The target is a zeta toxin domain-containing protein from Acinetobacter: MHINPDHYLETDSGRVFTAERNQIAWAKCFDDFENEVINNSSVRMVYVLIGCQAAGKSTWADKKIKEEPYNIVFDAILVKKVERAPILDIAAQKNLQCIAVLFKTDLAICLERNAQRTIDKMVDEQALKNVFAAIEAPSLDEGFTNIIVSE

The starting binder is a nanobody: EVQLLESGGGEVQPGGSLRLSCAASGFTFSYYIMSWYRQAPGKQREWVSTIGIFGRTFYAESVKGRFTISRDNAKNTLYLQMSSLRAEDTAVYYCARLDYYYGSGYDGENLVWGQGTLVTVKP

Predicted structure:
Amino acid sequence: MHINPDHYLETDSGRVFTAERNQIAWAKCFDDFENEVINNSSVRMVYVLIGCQAAGKSTWADKKIKEEPYNIVFDAILVKKVERAPILDIAAQKNLQCIAVLFKTDLAICLERNAQRTIDKMVDEQALKNVFAAIEAPSLDEGFTNIIVSE
Amino acid sequence: EVQLLESGGGEVQPGGSLRLSCAASGFTFSYYIMSWYRQAPGKQREWVSTIGIFGRTFYAESVKGRFTISRDNAKNTLYLQMSSLRAEDTAVYYCARLDYYYGSGYDGENLVWGQGTLVTVKP
């Protein structure tokens, strides 16, 4: 399962961001996650992707889901430990392994890739810089069983 | 206007109990992950407990088994039941709304804070 709040932000006129729509999208993502871990006994691992916009998270997620369709990839902006904690808690209650995937893509590359996006998917450059600066490196004491670095 | 108003702080003897409340207004409370944080004098603000949208709870190791977070979505209120209080629990306790990232609106701040309520555990 590929979990991404962007999946719930699409409209007939493209992707639309508002504060309320975003909170509803995230609530749906957590509902999808909880339902999958409850109802699918084949789930073994949860991959939590950590990086700014345009760091390569969705490309990595698409590849991983083709290889391991029974597992979960949480592909969202989860750069702070407090944002990751609910995912790790839900997984621990179900004895699932959580793997952090840290994207070390340079800020300049992320900014260049973002500038190539369609208008409705392009994020503000300052917002991207703010997310990049806010990255808190994953650690095993959060509850991750492994940390993968992706470039 | 988003508001988070904590209450229920005060002085307590070691081993005592307190119940903190956080009244929320200006947003759809049931759609948000809610947390408690605390800040002791001269220390950084630290995470205490979080309750998810569907009521799942988790706790910092230092408070596990002693503190219980809960929410009442009909009353737009977050609670922290504290028991077996210790001197190291003395702090200002803050209610926090966790805002997940949303596109161009992200300004680097992802927590909306209340004003805090002081809990003092007497020596």

The site is mostly helical. The binder's CDR1 and CDR2 loops lie along the target helix bearing Q23, F30 and E34, while CDR3 reaches target W26, K80, E83 and V131. Numbering is sequential along each chain, with no antibody scheme. All structures and binding effects here are computed, not measured. Each step edits the current lead, the best design so far.

Problem: Binder F54 rests on target D31, Y100 on target W26, F30, L78 and E83, and Y101 on target Q53, I77 and V131. Would F54P/Y100K/Y101Q improve on the starting design?

Solution: No, it is a predicted setback, and the start remains the current lead. No reliable pose emerges. Losing three aromatic rings may cost too much packing, though the edits cannot be judged separately.

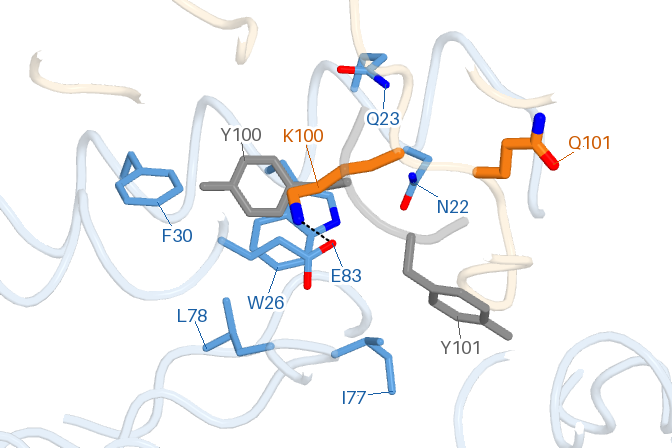
Y100K/Y101Q near target W26, F30 and I77, with old side chains gray, new ones orange and target residues blue. Dashes in these pictures mark polar contacts in a single prediction; the discussion ignores those that don't recur across predictions.

Problem: Binder Y31 touches target I24, I33 meets target F30, and N110 hydrogen-bonds to target K80 and E83. What happens to binding with Y31F/I33D/N110P?

Solution: It likely goes down, and the variant cannot be placed with confidence. Aspartate may be unwelcome beside a hydrophobic ring, and proline cannot reproduce asparagine's side-chain hydrogen bonds.

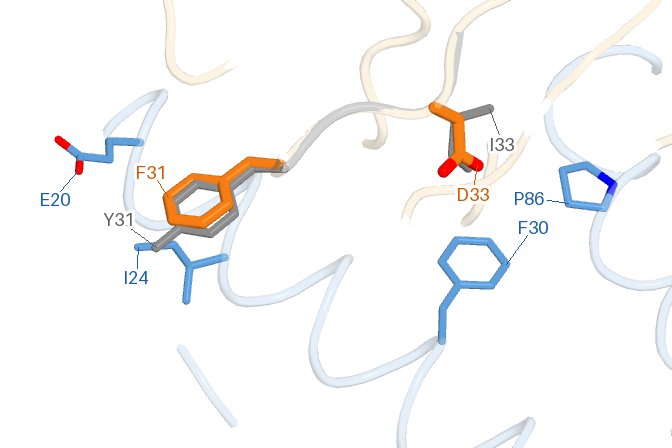
Y31F/I33D laid onto the earlier pose, near target I24 and F30.

Problem: Binder I33 meets target F30, R56 forms a salt bridge with target E34 and a hydrogen bond with Q93, and L98 grazes target Q23. Does I33T/R56W/L98N strengthen the binder's hold?

Solution: No, predicted binding gets weaker. Without a trustworthy pose the cause is uncertain, but tryptophan gives up the charge that complements target E34, and the other edits make hydrophobic positions polar.

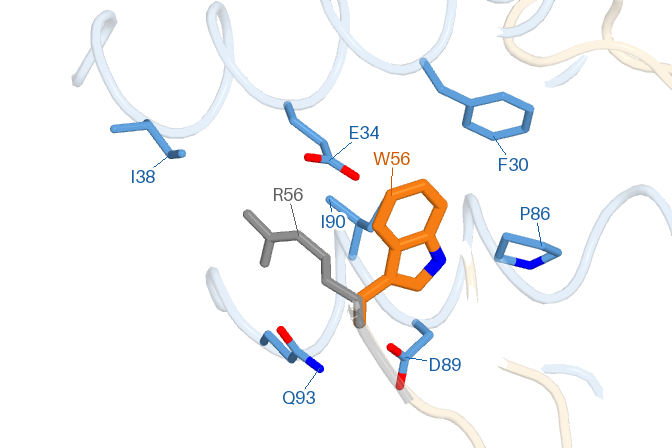
R56W laid onto the earlier pose, near target E34, I90 and Q93.

Problem: Binder S104, in CDR3, only brushes target D124 and A127. Is S104R enhancing, neutral or detrimental for affinity?

Solution: Neutral, by prediction, so serine stays. Although acidic target D124 is nearby, the arginine finds no lasting partner, perhaps because it remains in solvent.

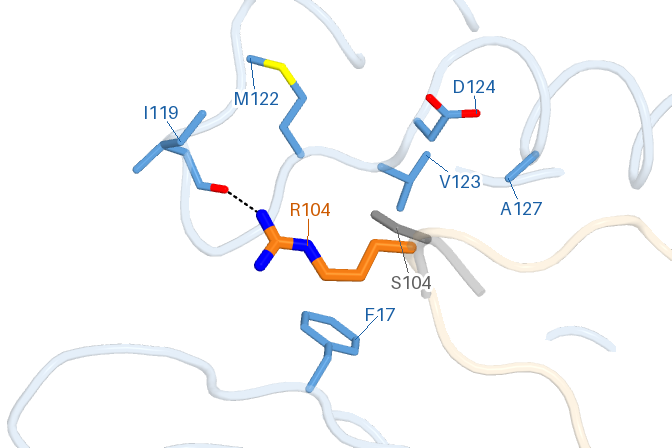
S104R near target F17, D124 and A127.

Problem: Binder F54 touches target D31, and G103 skims target F17 and A127. Binder Y100 lies against target W26 and F30 and hydrogen-bonds to the E83 backbone. Would swapping the current lead for F54G/Y100F/G103S help?

Solution: No, the prediction is a setback, with no dependable pose. Phenylalanine lacks tyrosine's hydrogen-bonding hydroxyl, and removing or adding glycine can reshape a loop, so any of the edits could contribute.

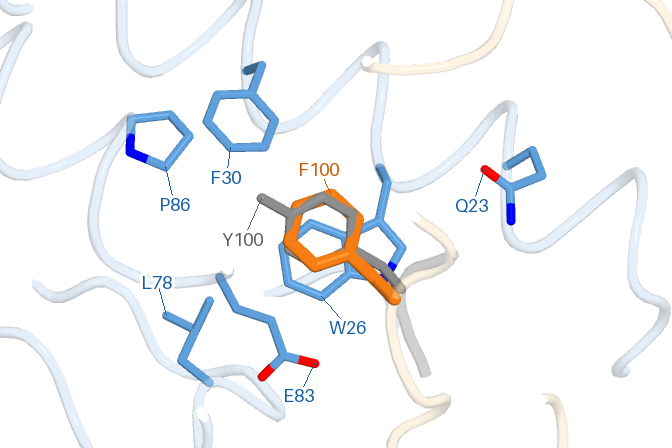
Y100F near target W26, F30 and E83.

Problem: Binder R56 pairs with target E34, Y101 contacts target Q53, I77 and V131, and S104 brushes target D124 and A127. How does binding respond to R56P/Y101E/S104F?

Solution: It likely falls, and the binder's placement is unresolved. Plausible costs are the lost salt bridge and a negative charge beside hydrophobic target residues.

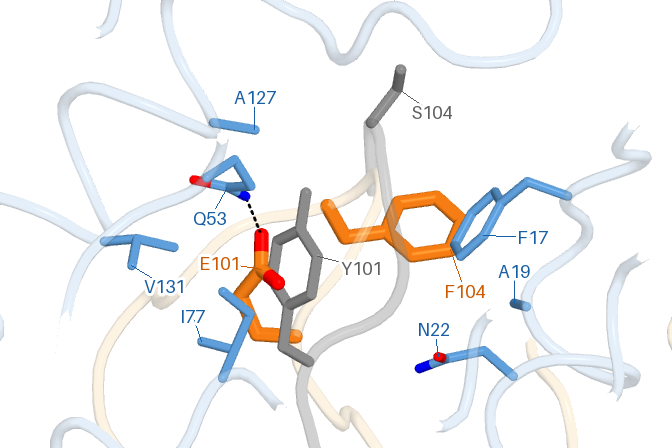
Y101E/S104F near target F17, Q53, I77 and V131.

Problem: Binder I53, in CDR2, sits against target A27. Does I53L tighten the binder's grip?

Solution: Yes, it strengthens predicted binding, and this variant becomes the current lead. Leucine still sits against target A27, so the contacts alone do not explain the gain. Branching farther from the backbone may fit this helix surface better.

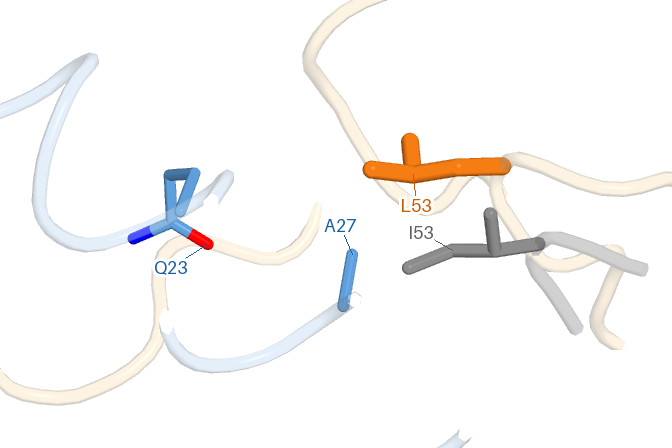
I53L beside target Q23 and A27.

Problem: Binder F54 now rests on target A27, and L98 grazes target Q23. Binder Y100 contacts target W26, F30, L78 and E83, with a backbone hydrogen bond to N22. How would you classify the effect of F54G/L98F/Y100P on affinity?

Solution: Strongly enhancing in the prediction, and all three edits join I53L in the current lead. The pose shifts. Binder F98 lies against target W26 and F30, its backbone hydrogen-bonding to Q23. Binder P100 keeps the bond to target N22 and the contact with W26, while G54 has no steady partner.

Elsewhere, binder I33 gains a backbone hydrogen bond to target Q23, and framework W47 reaches target I90. Binder Y101 gains target T18 but gives up I77 and its bonds to N22 and Q53. Binder F98 may take over the aromatic role of Y100 while proline stiffens the loop, but no edit can be credited alone.

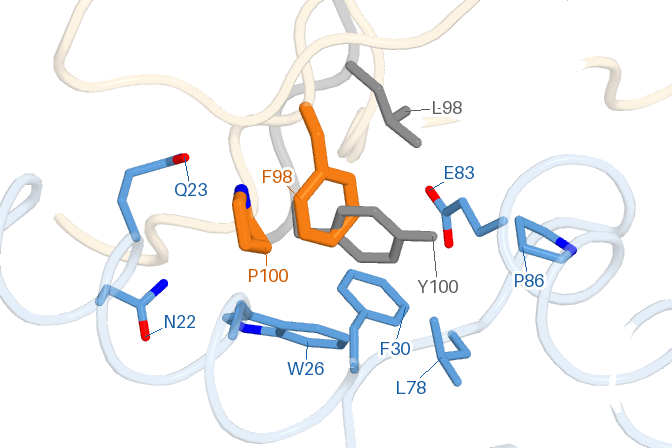
L98F/Y100P near target N22, Q23, W26 and F30.

Problem: Binder R56 now forms salt bridges with target D31 and E34, F98 meets target W26 and F30, and L111 touches target V82 and E83. Would R56Y/F98P/L111F make a better lead?

Solution: No, it is a large predicted setback, without a credible pose. Removing both the positive charge and the ring at binder position 98 probably undermines separate parts of the interface.

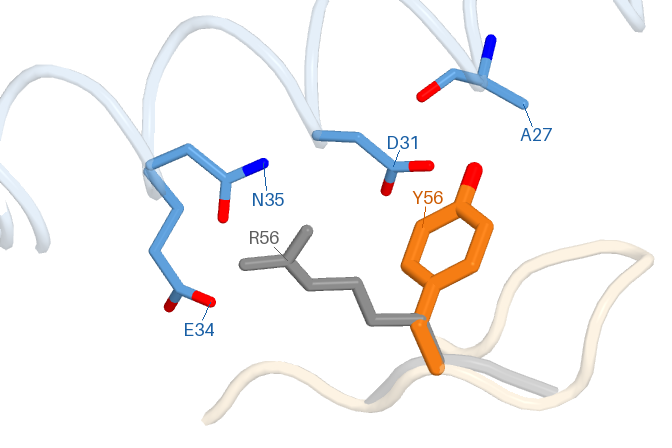
R56Y laid onto the earlier pose, near target D31, E34 and N35.

Problem: Binder Y31, in CDR1, now leans on target E20. What happens to binding in the Y31H variant?

Solution: It likely stays put, and tyrosine is retained. Histidine only skims target E20 and Q23, suggesting that close packing here contributes little.

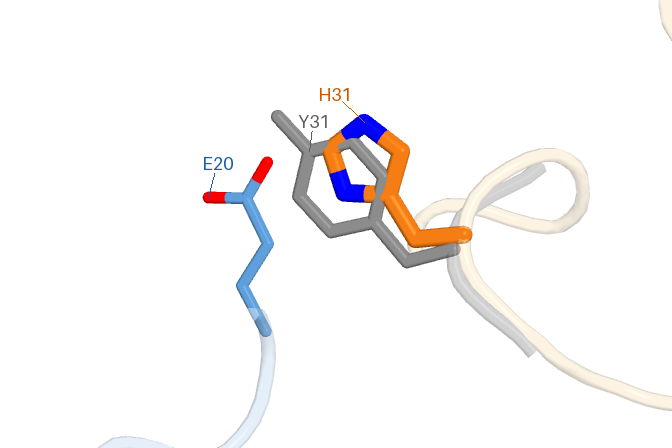
Y31H beside target E20.

Problem: Binder P100 contacts target N22 and W26, Y101 covers target F17, T18 and A19, and E109 forms a salt bridge with target K80. Does P100I/Y101L/E109W strengthen the hold?

Solution: No, modelled binding gets much weaker, and no pose is convincing. Losing proline's rigidity, an aromatic surface and a charge pair together may unsettle CDR3.

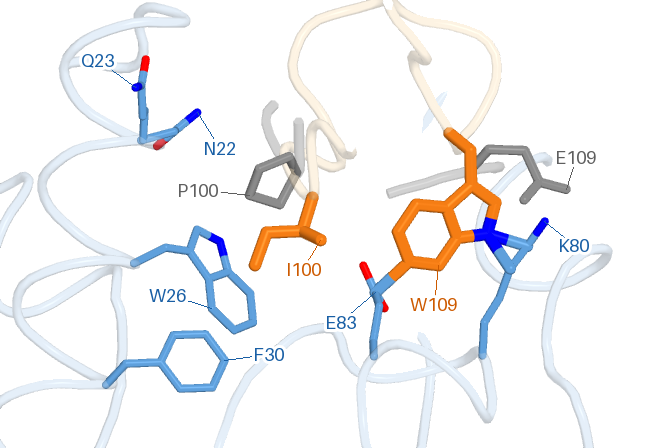
P100I/E109W near target N22, W26 and K80.

Problem: Binder I33 nestles against target W26, A27 and F30, Y101 covers target F17 through A19, and Y102 meets target F17, I77 and V131. Is I33Y/Y101V/Y102L enhancing, neutral or detrimental?

Solution: Severely detrimental, as computed. The binder adopts a different pose, with Y33 on target A85, P86 and D89, V101 on target A27, and L102 on target Q23. Tyrosine may be too bulky for the place of binder I33, while the smaller CDR3 residues may no longer anchor the loop. A new hydrogen bond to target D89 does not compensate.

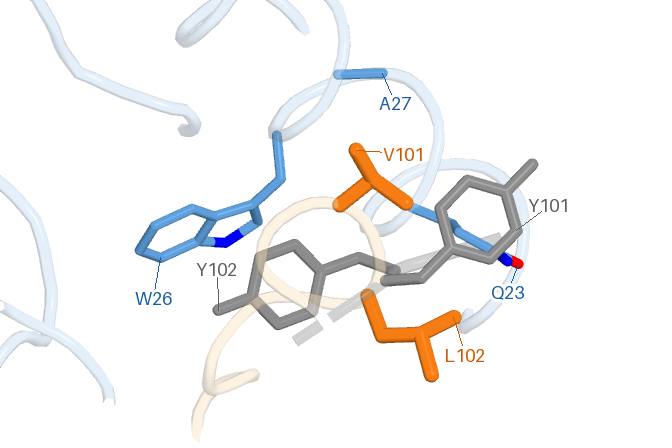
Y101V/Y102L with the two binders overlaid, near target Q23, W26 and A27.

Problem: Binder Y101 covers target F17 through A19, G108 lightly touches target K80, N130, V131 and A134, and E109 pairs with target K80. Would Y101W/G108A/E109T improve on the current lead?

Solution: No, a major setback is predicted. In a shifted pose, binder W101 contacts target I77, V79, E83, V131 and A134, while A108 and T109 find no stable partners. Binder F98 loses target F30, P100 its bond to target N22, and Y102 its packing against target I77. Tryptophan may be displacing its neighbour, on top of the lost salt bridge.

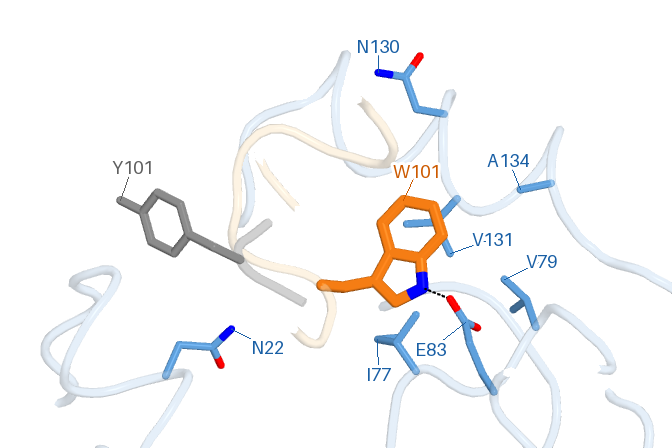
Y101W among target I77, V79, E83 and V131.

Problem: Binder G108 makes only glancing contact with target K80, N130, V131 and A134. What does G108N alone do to binding?

Solution: It likely drops sharply. Asparagine makes no steady contact and the pose shifts, costing the packing of binder F98 on target F30, Y102 on target I77, and W113 on target V82. Glycine probably permits a backbone turn or close approach on which the wider interface depends.

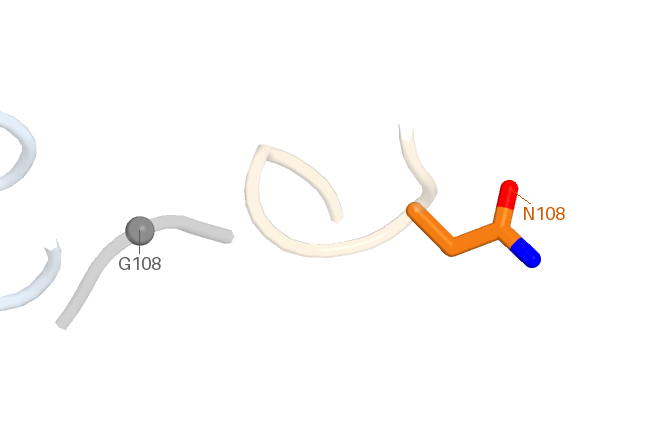
G108N with the two binders overlaid and no target residue near enough to draw.

Problem: Binder F98 meets target W26 and F30, G103 skims target F17, D124 and A127, and Y106 rests on target A127 and V131. Does F98W/G103V/Y106V strengthen binding?

Solution: No, it is expected to be far weaker. Binder W98 keeps the old contacts and V103 reaches target F17, but V106 retains only a backbone hydrogen bond to target N130. Binder I33 loses target F30, and Y101 trades target F17 and T18 for I77. The cost may lie in lost tyrosine packing and disturbed neighbours.

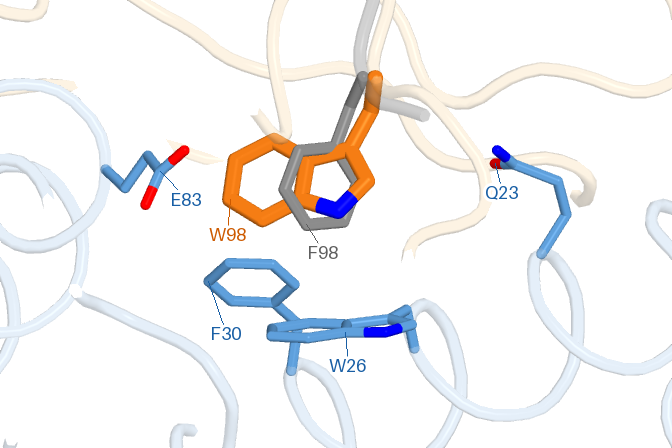
F98W near target Q23, W26 and F30.

Problem: Binder I33 contacts target W26, A27 and F30, with a backbone hydrogen bond to Q23. Binder P100 meets target N22 and W26, and D107 grazes target N130. How should the effect of I33P/P100F/D107Y be classified?

Solution: Strongly detrimental to predicted affinity, with no reliable pose. Proline removes a backbone hydrogen-bond donor at binder position 33, and a ring at 100 might crowd binder F98.

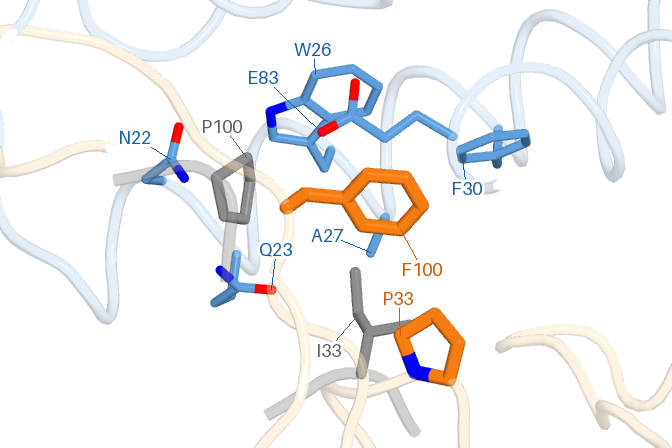
I33P/P100F near target Q23, W26, A27 and F30.

Problem: Binder Y32, in CDR1, lies against target Q23. Would swapping the current lead for the Y32N variant help?

Solution: No, it is predicted to be a lateral change, so tyrosine stays. Asparagine keeps the contact and adds a hydrogen bond to target Q23, which may simply offset the loss of the ring.

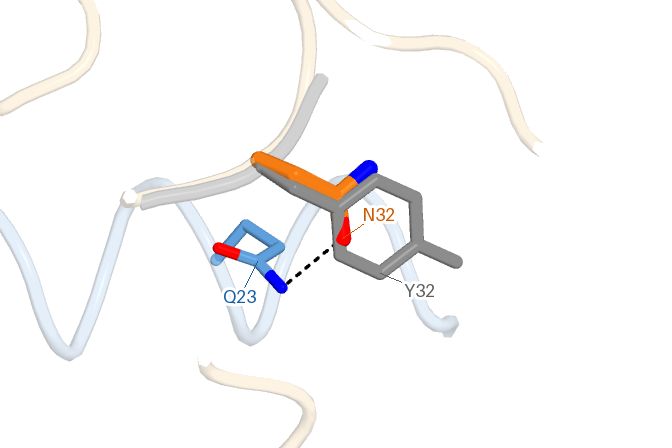
Y32N beside target Q23.

Problem: Binder F98 meets target Q23, W26 and F30, P100 contacts target N22 and W26, and D107 grazes target N130. What happens to binding with F98L/P100F/D107Y?

Solution: It likely goes down steeply, and the pose is uncertain. A ring at binder position 100 seems a poor substitute for the pairing of F98 and P100, although D107Y may share the blame.

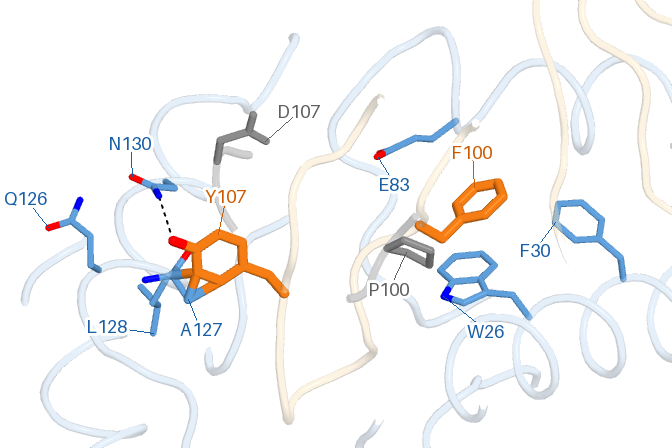
P100F/D107Y near target W26, F30 and N130.

The best design overall carries I53L/F54G/L98F/Y100P and is predicted to bind far better than the start, through a confidently modelled interface: EVQLLESGGGEVQPGGSLRLSCAASGFTFSYYIMSWYRQAPGKQREWVSTIGLGGRTFYAESVKGRFTISRDNAKNTLYLQMSSLRAEDTAVYYCARFDPYYGSGYDGENLVWGQGTLVTVKP

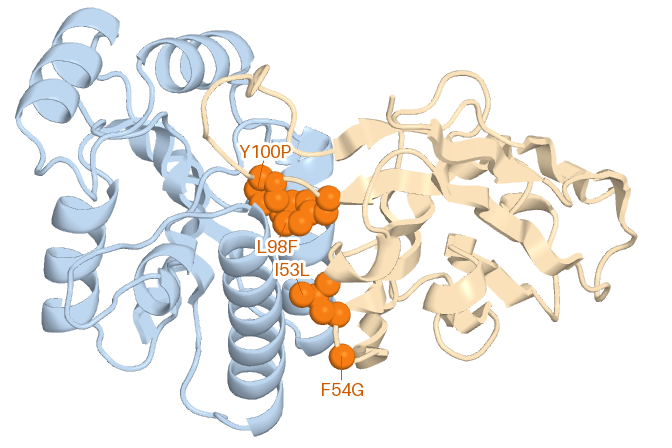
The final complex, with the target pale blue, the binder pale orange and the I53L/F54G/L98F/Y100P side chains as orange spheres.

The predictions favor hydrophobic cover for target W26, A27 and F30, supplied by binder I33, L53 and F98, with compact P100 alongside. Only leucine at 53 shows a benefit on its own, since G54, F98 and P100 arrive together. Around this core, the favored design sets binder R56 against acidic target D31 and E34, E109 against basic target K80, and polar N110 against target E83. Binder tyrosines 101, 102 and 106 spread over target F17, I77 and V131, while framework Y37, W47 and W113 cover target V82 and I90.

The predictions also favor keeping glycine at binder position 108, however slight its contacts. They argue against replacing binder I33, R56 or Y101, or disturbing F98 and P100, though that evidence comes from combined edits. Binder positions 31, 32 and 104 tolerate the single edits tried, with no predicted gain.